Tyr48 stands out on this target: an aromatic ring with a polar hydroxyl, in a loop beside a greasy helical patch. The target is a DUF3562 domain-containing protein from Mycobacteriaceae, and the binder is a 78-residue minibinder. Around Tyr48, the target's loop residues Ser43, Thr44, Val45 and Asp47 offer polar groups and backbone, while its helices present Phe40, Leu51, Leu52 and the positively charged Arg55. Structures and outcomes alike are computed by a structure prediction model; nothing here is measured in a lab.

Target sequence: MLKIDEGEQIANVQDRLMKRFTDVPAEQVSATVAQAHKHFITSTVRDYVALLVERRAHAELQASLHRRG

Starting binder: SPEEDEIKEFRARRFLKMARKSEAKSPKPLEELIEIAEAFIDILKHIESEEAKELRKELKKILKRLKRRLKEARAAMQ

Folding the sequences together gives this model.
């Protein structure tokens, strides 16, 4: 039953995405992750929220680079 | 990396076990399970292993079952 809490999981998502999207300002990565996390605020199946947040934020960051390029 | 692939496969297998046991009967939890299943299918399609292929097949089966249950759940709420 000892698992890292959802907040720590989201912080880990932020760290991974900041390392992956080095051309995106850190504050934009953080905002994108926070926005994705809010999308799931009412989710009832919580064990996979961080997975879904990362997937959604990753897609949005890729899309934003595509629009700017 | 092979280690990251094994972790992804392990997590997918744990999800399958939970989803098979789920008796969710309302649309919201069913919609959530469907989204998770789709996420794992996307993740596993980039792994070239027999386990990932097997897991994707089983995830696609549970996905069809969940979508059928979602349709039934929505009809029951009318």
């Amino acid at each position: 039953m000892l698992k890292i809490d959802e907040g720590e999981q989201i912080a880990n998502v932020q760290d991974r995405l900041m390392k992956r999207f080095t051309d995106v300002p850190a504050e934009q990565v953080s905002a994108t992750v926070a926005q994705a996390h809010k999308h799931f605020i009412t989710s009832t199946v919580r064990d996979y929220v961080a997975l879904l947040v990362e997937r959604r934020a990753h897609a949005e960051l890729q899309a934003s680079l595509h629009r700017r390029g | 990396s092979p280690e990251e692939d094994e972790i992804k496969e392990f997590r997918a297998r744990r999800f399958l076990k939970m989803a098979r046991k789920s008796e969710a009967k309302s649309p919201k939890p069913l919609e959530e399970l469907i989204e998770i299943a789709e996420a794992f299918i996307d993740i596993l399609k980039h792994i070239e292993s027999e386990e990932a292929k097997e897991l994707r097949k089983e995830l696609k089966k549970i996905l069809k079952r969940l979508k059928r249950r979602l349709k039934e759940a929505r009809a029951a709420m009318q």

The starting binder is the first reference. Its helix 1 sets Phe15 and Met18 against the target's Tyr48. Its helix 2 brings Glu32 to the Ser43–Val45 loop, Ile36 and Phe40 to the greasy patch, and Asp42 to Arg55. Each mutant below is compared with the reference of the moment.

What happens if the binder's helix 1 swaps a charged side chain for a greasy one, Arg11Met? In the reference, Arg11 only grazes the target's Leu51. The mutant is inferior by the score, so Arg11 stays. Met11 grazes Tyr48 instead. Both contacts are so slight that they do not explain the loss.

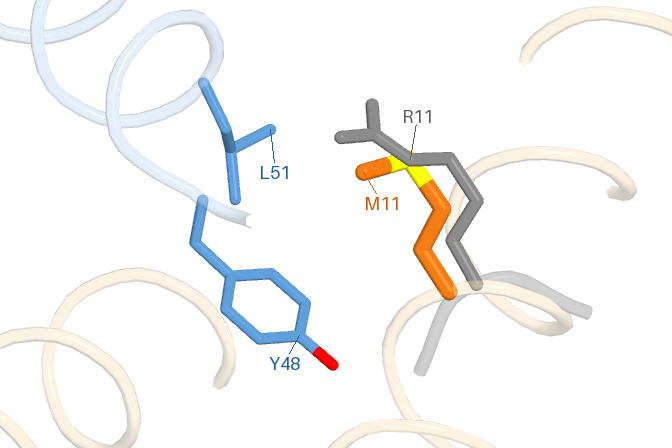
Arg11Met, with the old side chain in gray, the new one in orange, and the target's Tyr48 and Leu51 in blue. The close-ups each come from a single predicted structure, whose polar contacts are dashed; the text follows the consensus of the predictions, so the two can differ.

Now consider four replacements together: Arg14Gln, Glu32Gln, Glu35Ala and Ala39Arg. Arg14 lightly touches Tyr48; Glu32 hydrogen-bonds to Thr44 and to the backbone of Thr44 and Val45; Glu35 rests on Phe40 and Leu52; Ala39 sits against Leu51 and Arg55. Can the interface absorb all this? The mutant is predicted to destabilize the complex severely. The model no longer places these residues reliably, so no new contacts can be read, and the blame cannot be divided.

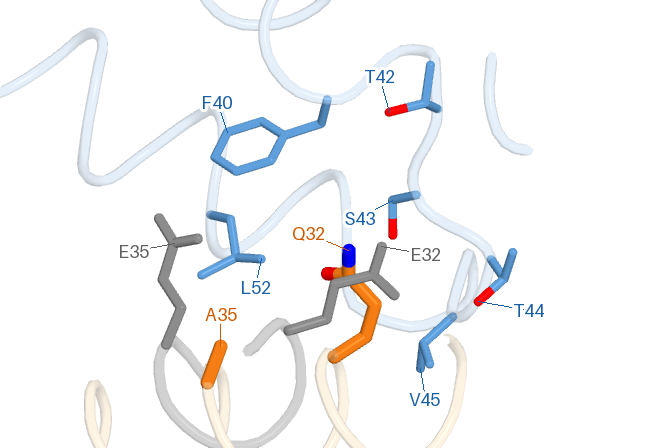
Glu32Gln and Glu35Ala near the target's Phe40, Thr42, Ser43, Thr44, Val45 and Leu52.

Would more greasy surface help? The next mutant combines Arg14Val, Phe15Leu, Glu32Phe and Ile36Phe. In the reference, Arg14 and Phe15 meet Tyr48, Glu32 bonds with the loop, and Ile36 nestles among Val45, Tyr48 and Leu52. By the score, this mutant is far inferior. Phe36 keeps its neighbors and adds Phe40, and Leu15 still meets Tyr48, but Phe32 trades the hydrogen bonds for contact with Phe40, Thr42 and Ser43. Losing a charged group beside a polar loop probably contributes, though the replacements are not separated.

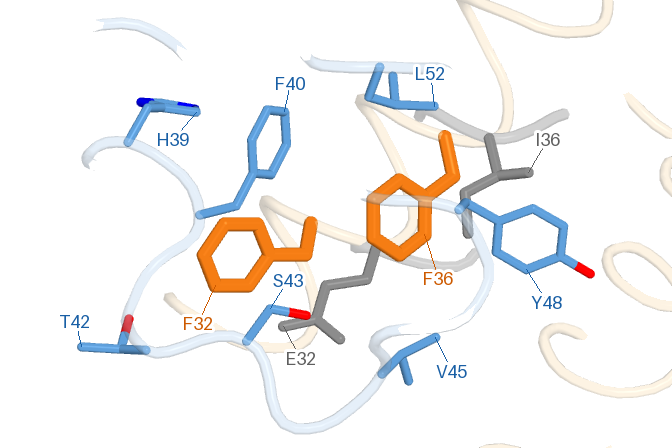
Glu32Phe and Ile36Phe near the target's His39, Phe40, Thr42, Ser43, Val45, Tyr48 and Leu52.

Asp42, on helix 2, forms a salt bridge with the target's Arg55. What does Asp42Leu do? It is predicted to destabilize the complex, and the reference is kept. Leu42 finds no lasting partner on the target; an uncharged side chain cannot pair with Arg55, which likely accounts for the drop.

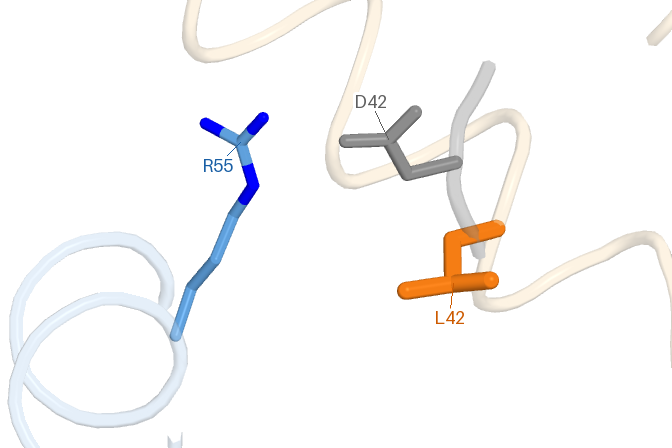
Asp42Leu beside the target's Arg55.

And if the charge stays but the side chain grows by one carbon, as in Asp42Glu? The salt bridge to Arg55 is again what is at stake. This mutant is superior by the score and becomes the new reference, carrying Glu42 forward. Glu42 makes the same salt bridge, so the listed contacts show why the change is tolerated, but not why it is an improvement.

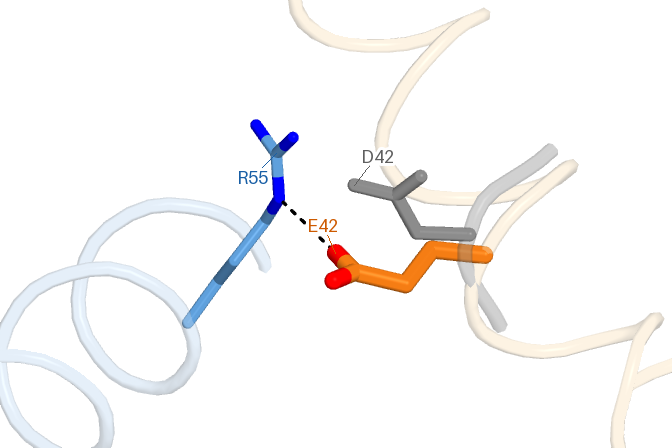
Asp42Glu beside the target's Arg55.

With Glu42 in place, take Phe15Val, Met18Lys, Glu32Asp and Phe40Leu at once. Phe15 lies on Tyr48, Met18 brushes Val45 and Tyr48, Glu32 holds the loop, and Phe40 covers Tyr48 and Leu51. How does the smaller, more polar set fare? Far worse: the complex is predicted to be strongly destabilized. None of the four new side chains is placed with confidence, so the cause stays open.

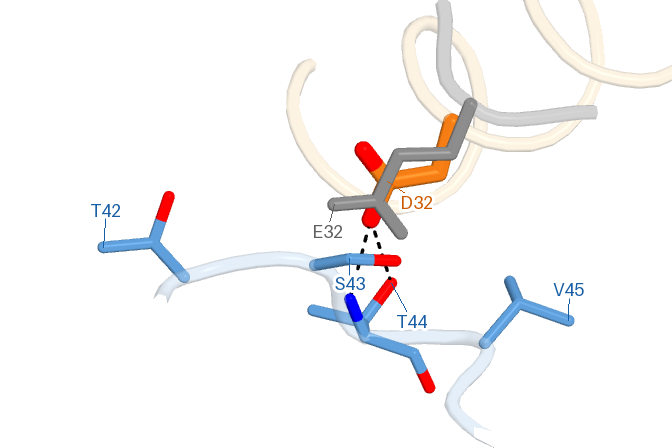
Glu32Asp near the target's Thr42, Ser43, Thr44 and Val45.

Does Arg11Met behave differently in this new reference, where Arg11 lightly touches Asp47, Tyr48 and Leu51? The mutant is again inferior by the score, and Arg11 remains. Met11 keeps only a glancing contact with Tyr48. Removing a positive charge from the neighborhood of the acidic Asp47 may be part of the cost.

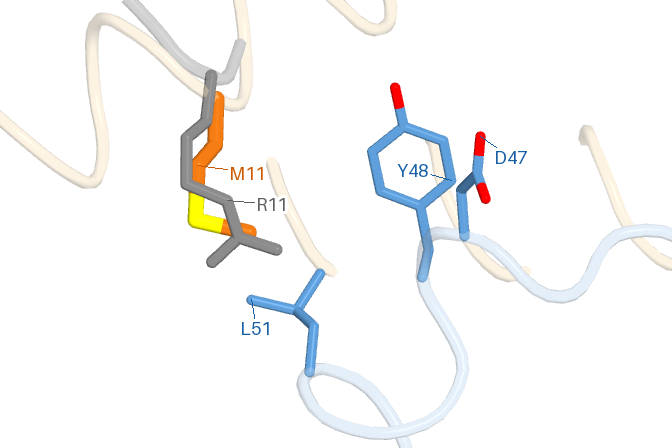
Arg11Met near the target's Asp47, Tyr48 and Leu51.

Glu35, in the middle of helix 2, lies against Phe40 and Leu52. Is its bulk needed, or will Glu35Ala do? The mutant is predicted to destabilize the complex. Ala35 merely skims Leu52 and Arg55, and Ile43 loses its contact with Leu51, although Met18 settles on Tyr48 and Glu32 gains a hydrogen bond to Ser43. The small side chain probably fills too little space.

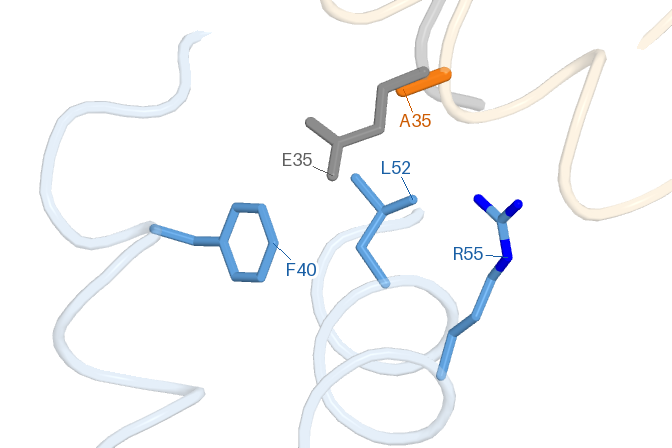
Glu35Ala near the target's Phe40, Leu52 and Arg55.

What if greasy side chains take over at several places: Met18Phe, Glu32Ile and Glu35Leu, with Glu38Asp alongside? Met18 skims Val45 and Tyr48, Glu32 bonds with the loop, Glu35 covers Phe40 and Leu52, and Glu38 lightly touches Arg55. The result is inferior by the score. Ile32 reaches Phe40 and Val45 but gives up the hydrogen bonds; Leu35 meets its old partners only lightly, and Phe18 and Asp38 make slight contacts too. The lost polar pairing at position 32 is a plausible factor, not an isolated one.

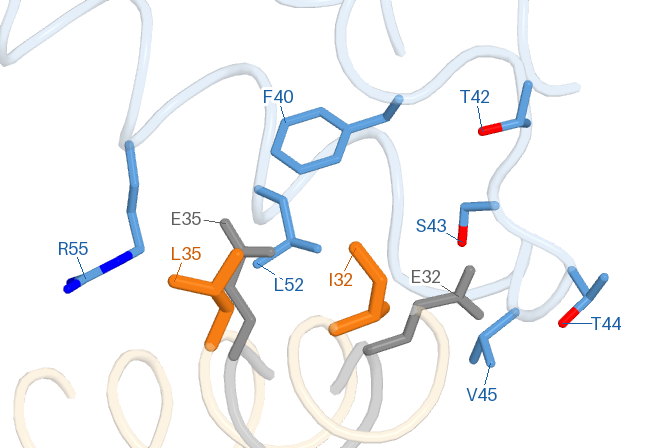
Glu32Ile and Glu35Leu near the target's Phe40, Thr42, Ser43, Thr44, Val45, Leu52 and Arg55.

Next come Arg11His, Phe15Leu, Lys28Gln and Glu42Ile. Arg11 makes its light contacts, Phe15 covers Tyr48, Lys28 hydrogen-bonds to Thr42, and Glu42 pairs with Arg55. Can the binder spare them together? The mutant is far inferior by the score. No replacement has a dependable position, but losing the negative charge opposite Arg55 is one likely contributor.

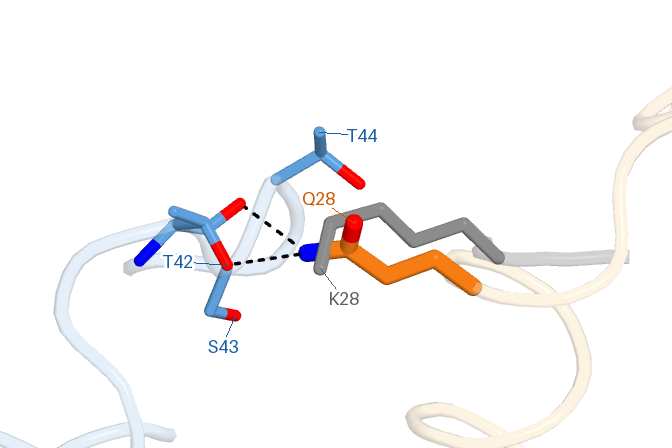
Lys28Gln near the target's Thr42, Ser43 and Thr44.

Phe15 sits on Tyr48, ring near ring. Does adding a hydroxyl, Phe15Tyr, matter? The predicted stability is essentially unchanged, and the reference stays. Tyr15 still covers Tyr48, and Met18 joins it there, while Glu35 loses Phe40. Keeping an aromatic ring of similar size probably explains the near tie.

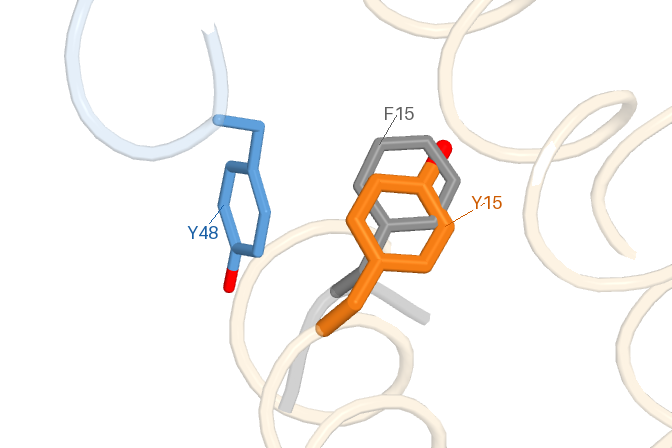
Phe15Tyr beside the target's Tyr48.

Ile36 fits among Val45, Tyr48 and Leu52. Would a much larger aromatic, Ile36Trp, cover more? It is predicted to destabilize the complex drastically. The model finds no trustworthy position for Trp36, which suggests that the side chain is too large for this spot.

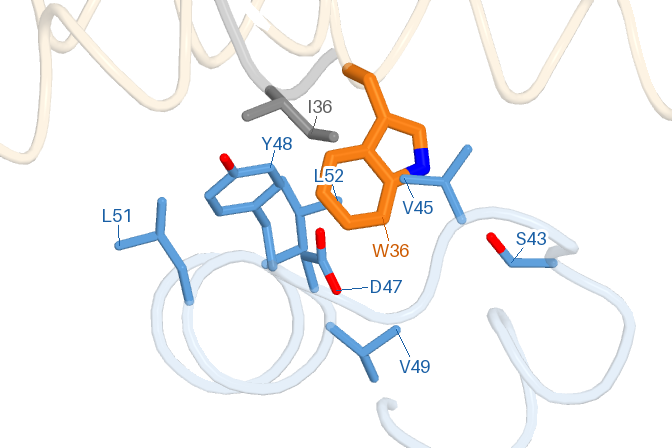
Ile36Trp near the target's Ser43, Val45, Asp47, Tyr48, Val49, Leu51 and Leu52.

Back to Glu32 and its hydrogen bonds with the loop. Can a shorter, neutral but still polar side chain stand in, as in Glu32Asn? By the score the mutant is far inferior. Asn32 only grazes Ser43, Thr44, Val45 and Leu52, and Lys28 loses its contacts with Thr42. Polarity alone seems insufficient here; length, charge or both appear to matter.

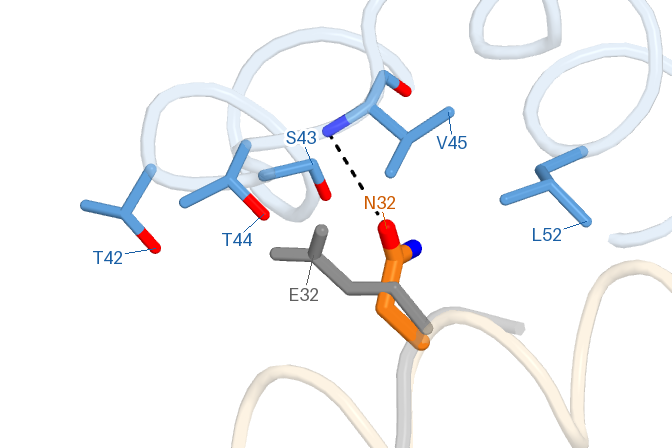
Glu32Asn near the target's Thr42, Ser43, Thr44, Val45 and Leu52.

What does reversing the charge do at position 35, with Glu35Arg? Glu35 touches Phe40 and Leu52. The complex is predicted to be greatly destabilized. Arg35 stays on Leu52 but loses Phe40, and a second positive charge near the target's Arg55 is probably unwelcome.

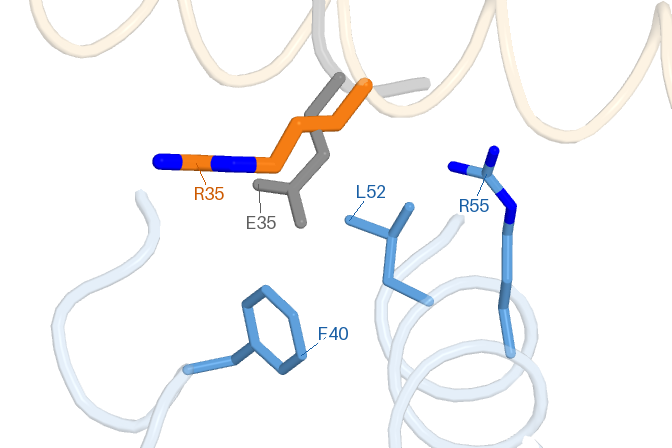
Glu35Arg near the target's Phe40, Leu52 and Arg55.

Now Glu4Arg, Arg11Met, Met18Leu and Phe40Leu arrive together. Glu4 has no steady contact; Arg11 and Met18 touch lightly; Phe40 covers Tyr48 and Leu51. Better or worse? The mutant is superior by the score, and all four replacements enter the new reference. Met11 now lies on Tyr48 and Leu51, with its backbone hydrogen-bonding to Tyr48. Leu40 keeps both of Phe40's partners, and Glu38 gains a salt bridge with Arg55. Arg4 rests on Arg16 despite the like charges. Since Arg11Met alone falls short twice, its effect seems to depend on its companions, but which of them matters is unresolved.

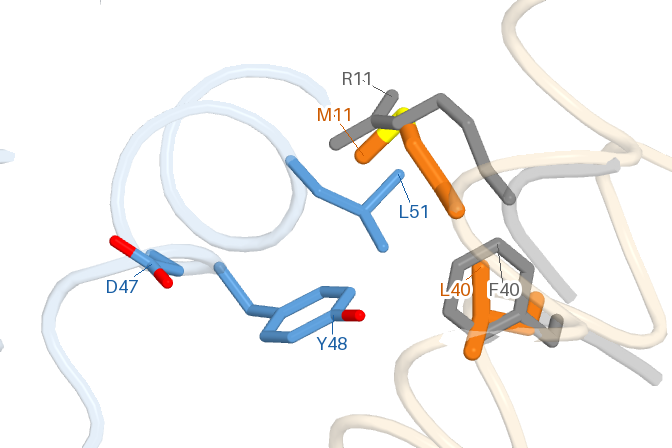
Arg11Met and Phe40Leu near the target's Asp47, Tyr48 and Leu51.

Finally, how does this reference take Glu32Thr, Ile36Val, Ala39Ile and Ile43Trp? Glu32 hydrogen-bonds to Thr44, side chain and backbone; Ile36 contacts Val45, Tyr48 and Leu52; Ala39 and Ile43 lie on Leu51. The mutant is predicted to destabilize the complex heavily. Thr32 makes only slight contacts, and Val36 loses Val45. Ile39 gains Leu52 and Arg55, and Glu35 gains a salt bridge with Arg55, yet these do not compensate. Losing the acid at 32 is a likely contributor within an unseparated set.

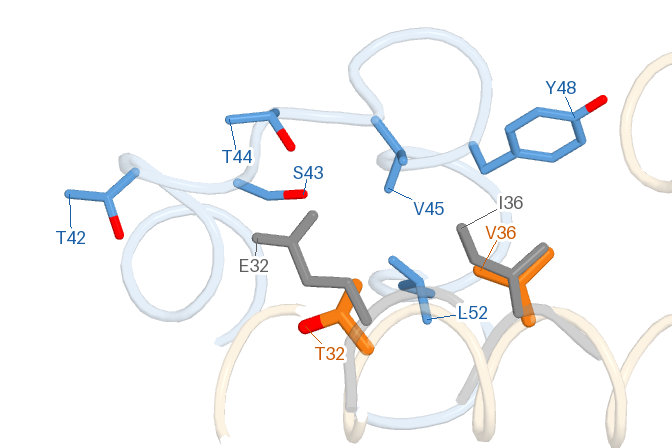
Glu32Thr and Ile36Val near the target's Thr42, Ser43, Thr44, Val45, Tyr48 and Leu52.

The best design is therefore the reference with Arg4, Met11, Leu18, Leu40 and Glu42, far superior to the starting binder by the score.

Final binder: SPERDEIKEFMARRFLKLARKSEAKSPKPLEELIEIAEALIEILKHIESEEAKELRKELKKILKRLKRRLKEARAAMQ

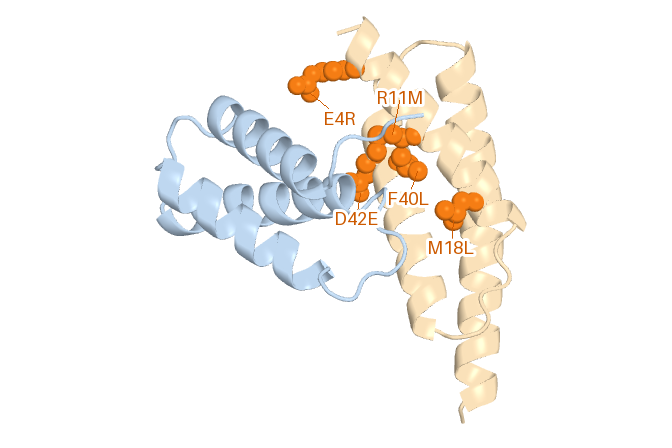
The whole final complex, target in pale blue and binder in pale orange, with side chains that differ from the start as orange spheres.

What does this target want from a binder? The predictions favor a glutamate at 32, facing the Ser43–Val45 loop: asparagine alone fails badly, and every mutant carrying another residue there loses. They favor an acid at 42 for Arg55, glutamate over aspartate, and disfavor leucine. At 35, glutamate outdoes alanine and, by more, arginine. At 36, isoleucine suits the greasy pocket and tryptophan does not; phenylalanine and valine appear only in losing combinations. At 15, facing Tyr48, either phenylalanine or tyrosine serves, while leucine and valine are untested alone. Leucine at 40 and methionine at 11 work in the final set, but neither earns separate credit. Above all, avoid giving up the acids that meet the loop and Arg55 for greasy bulk. Whether any of these designs truly binds remains unknown.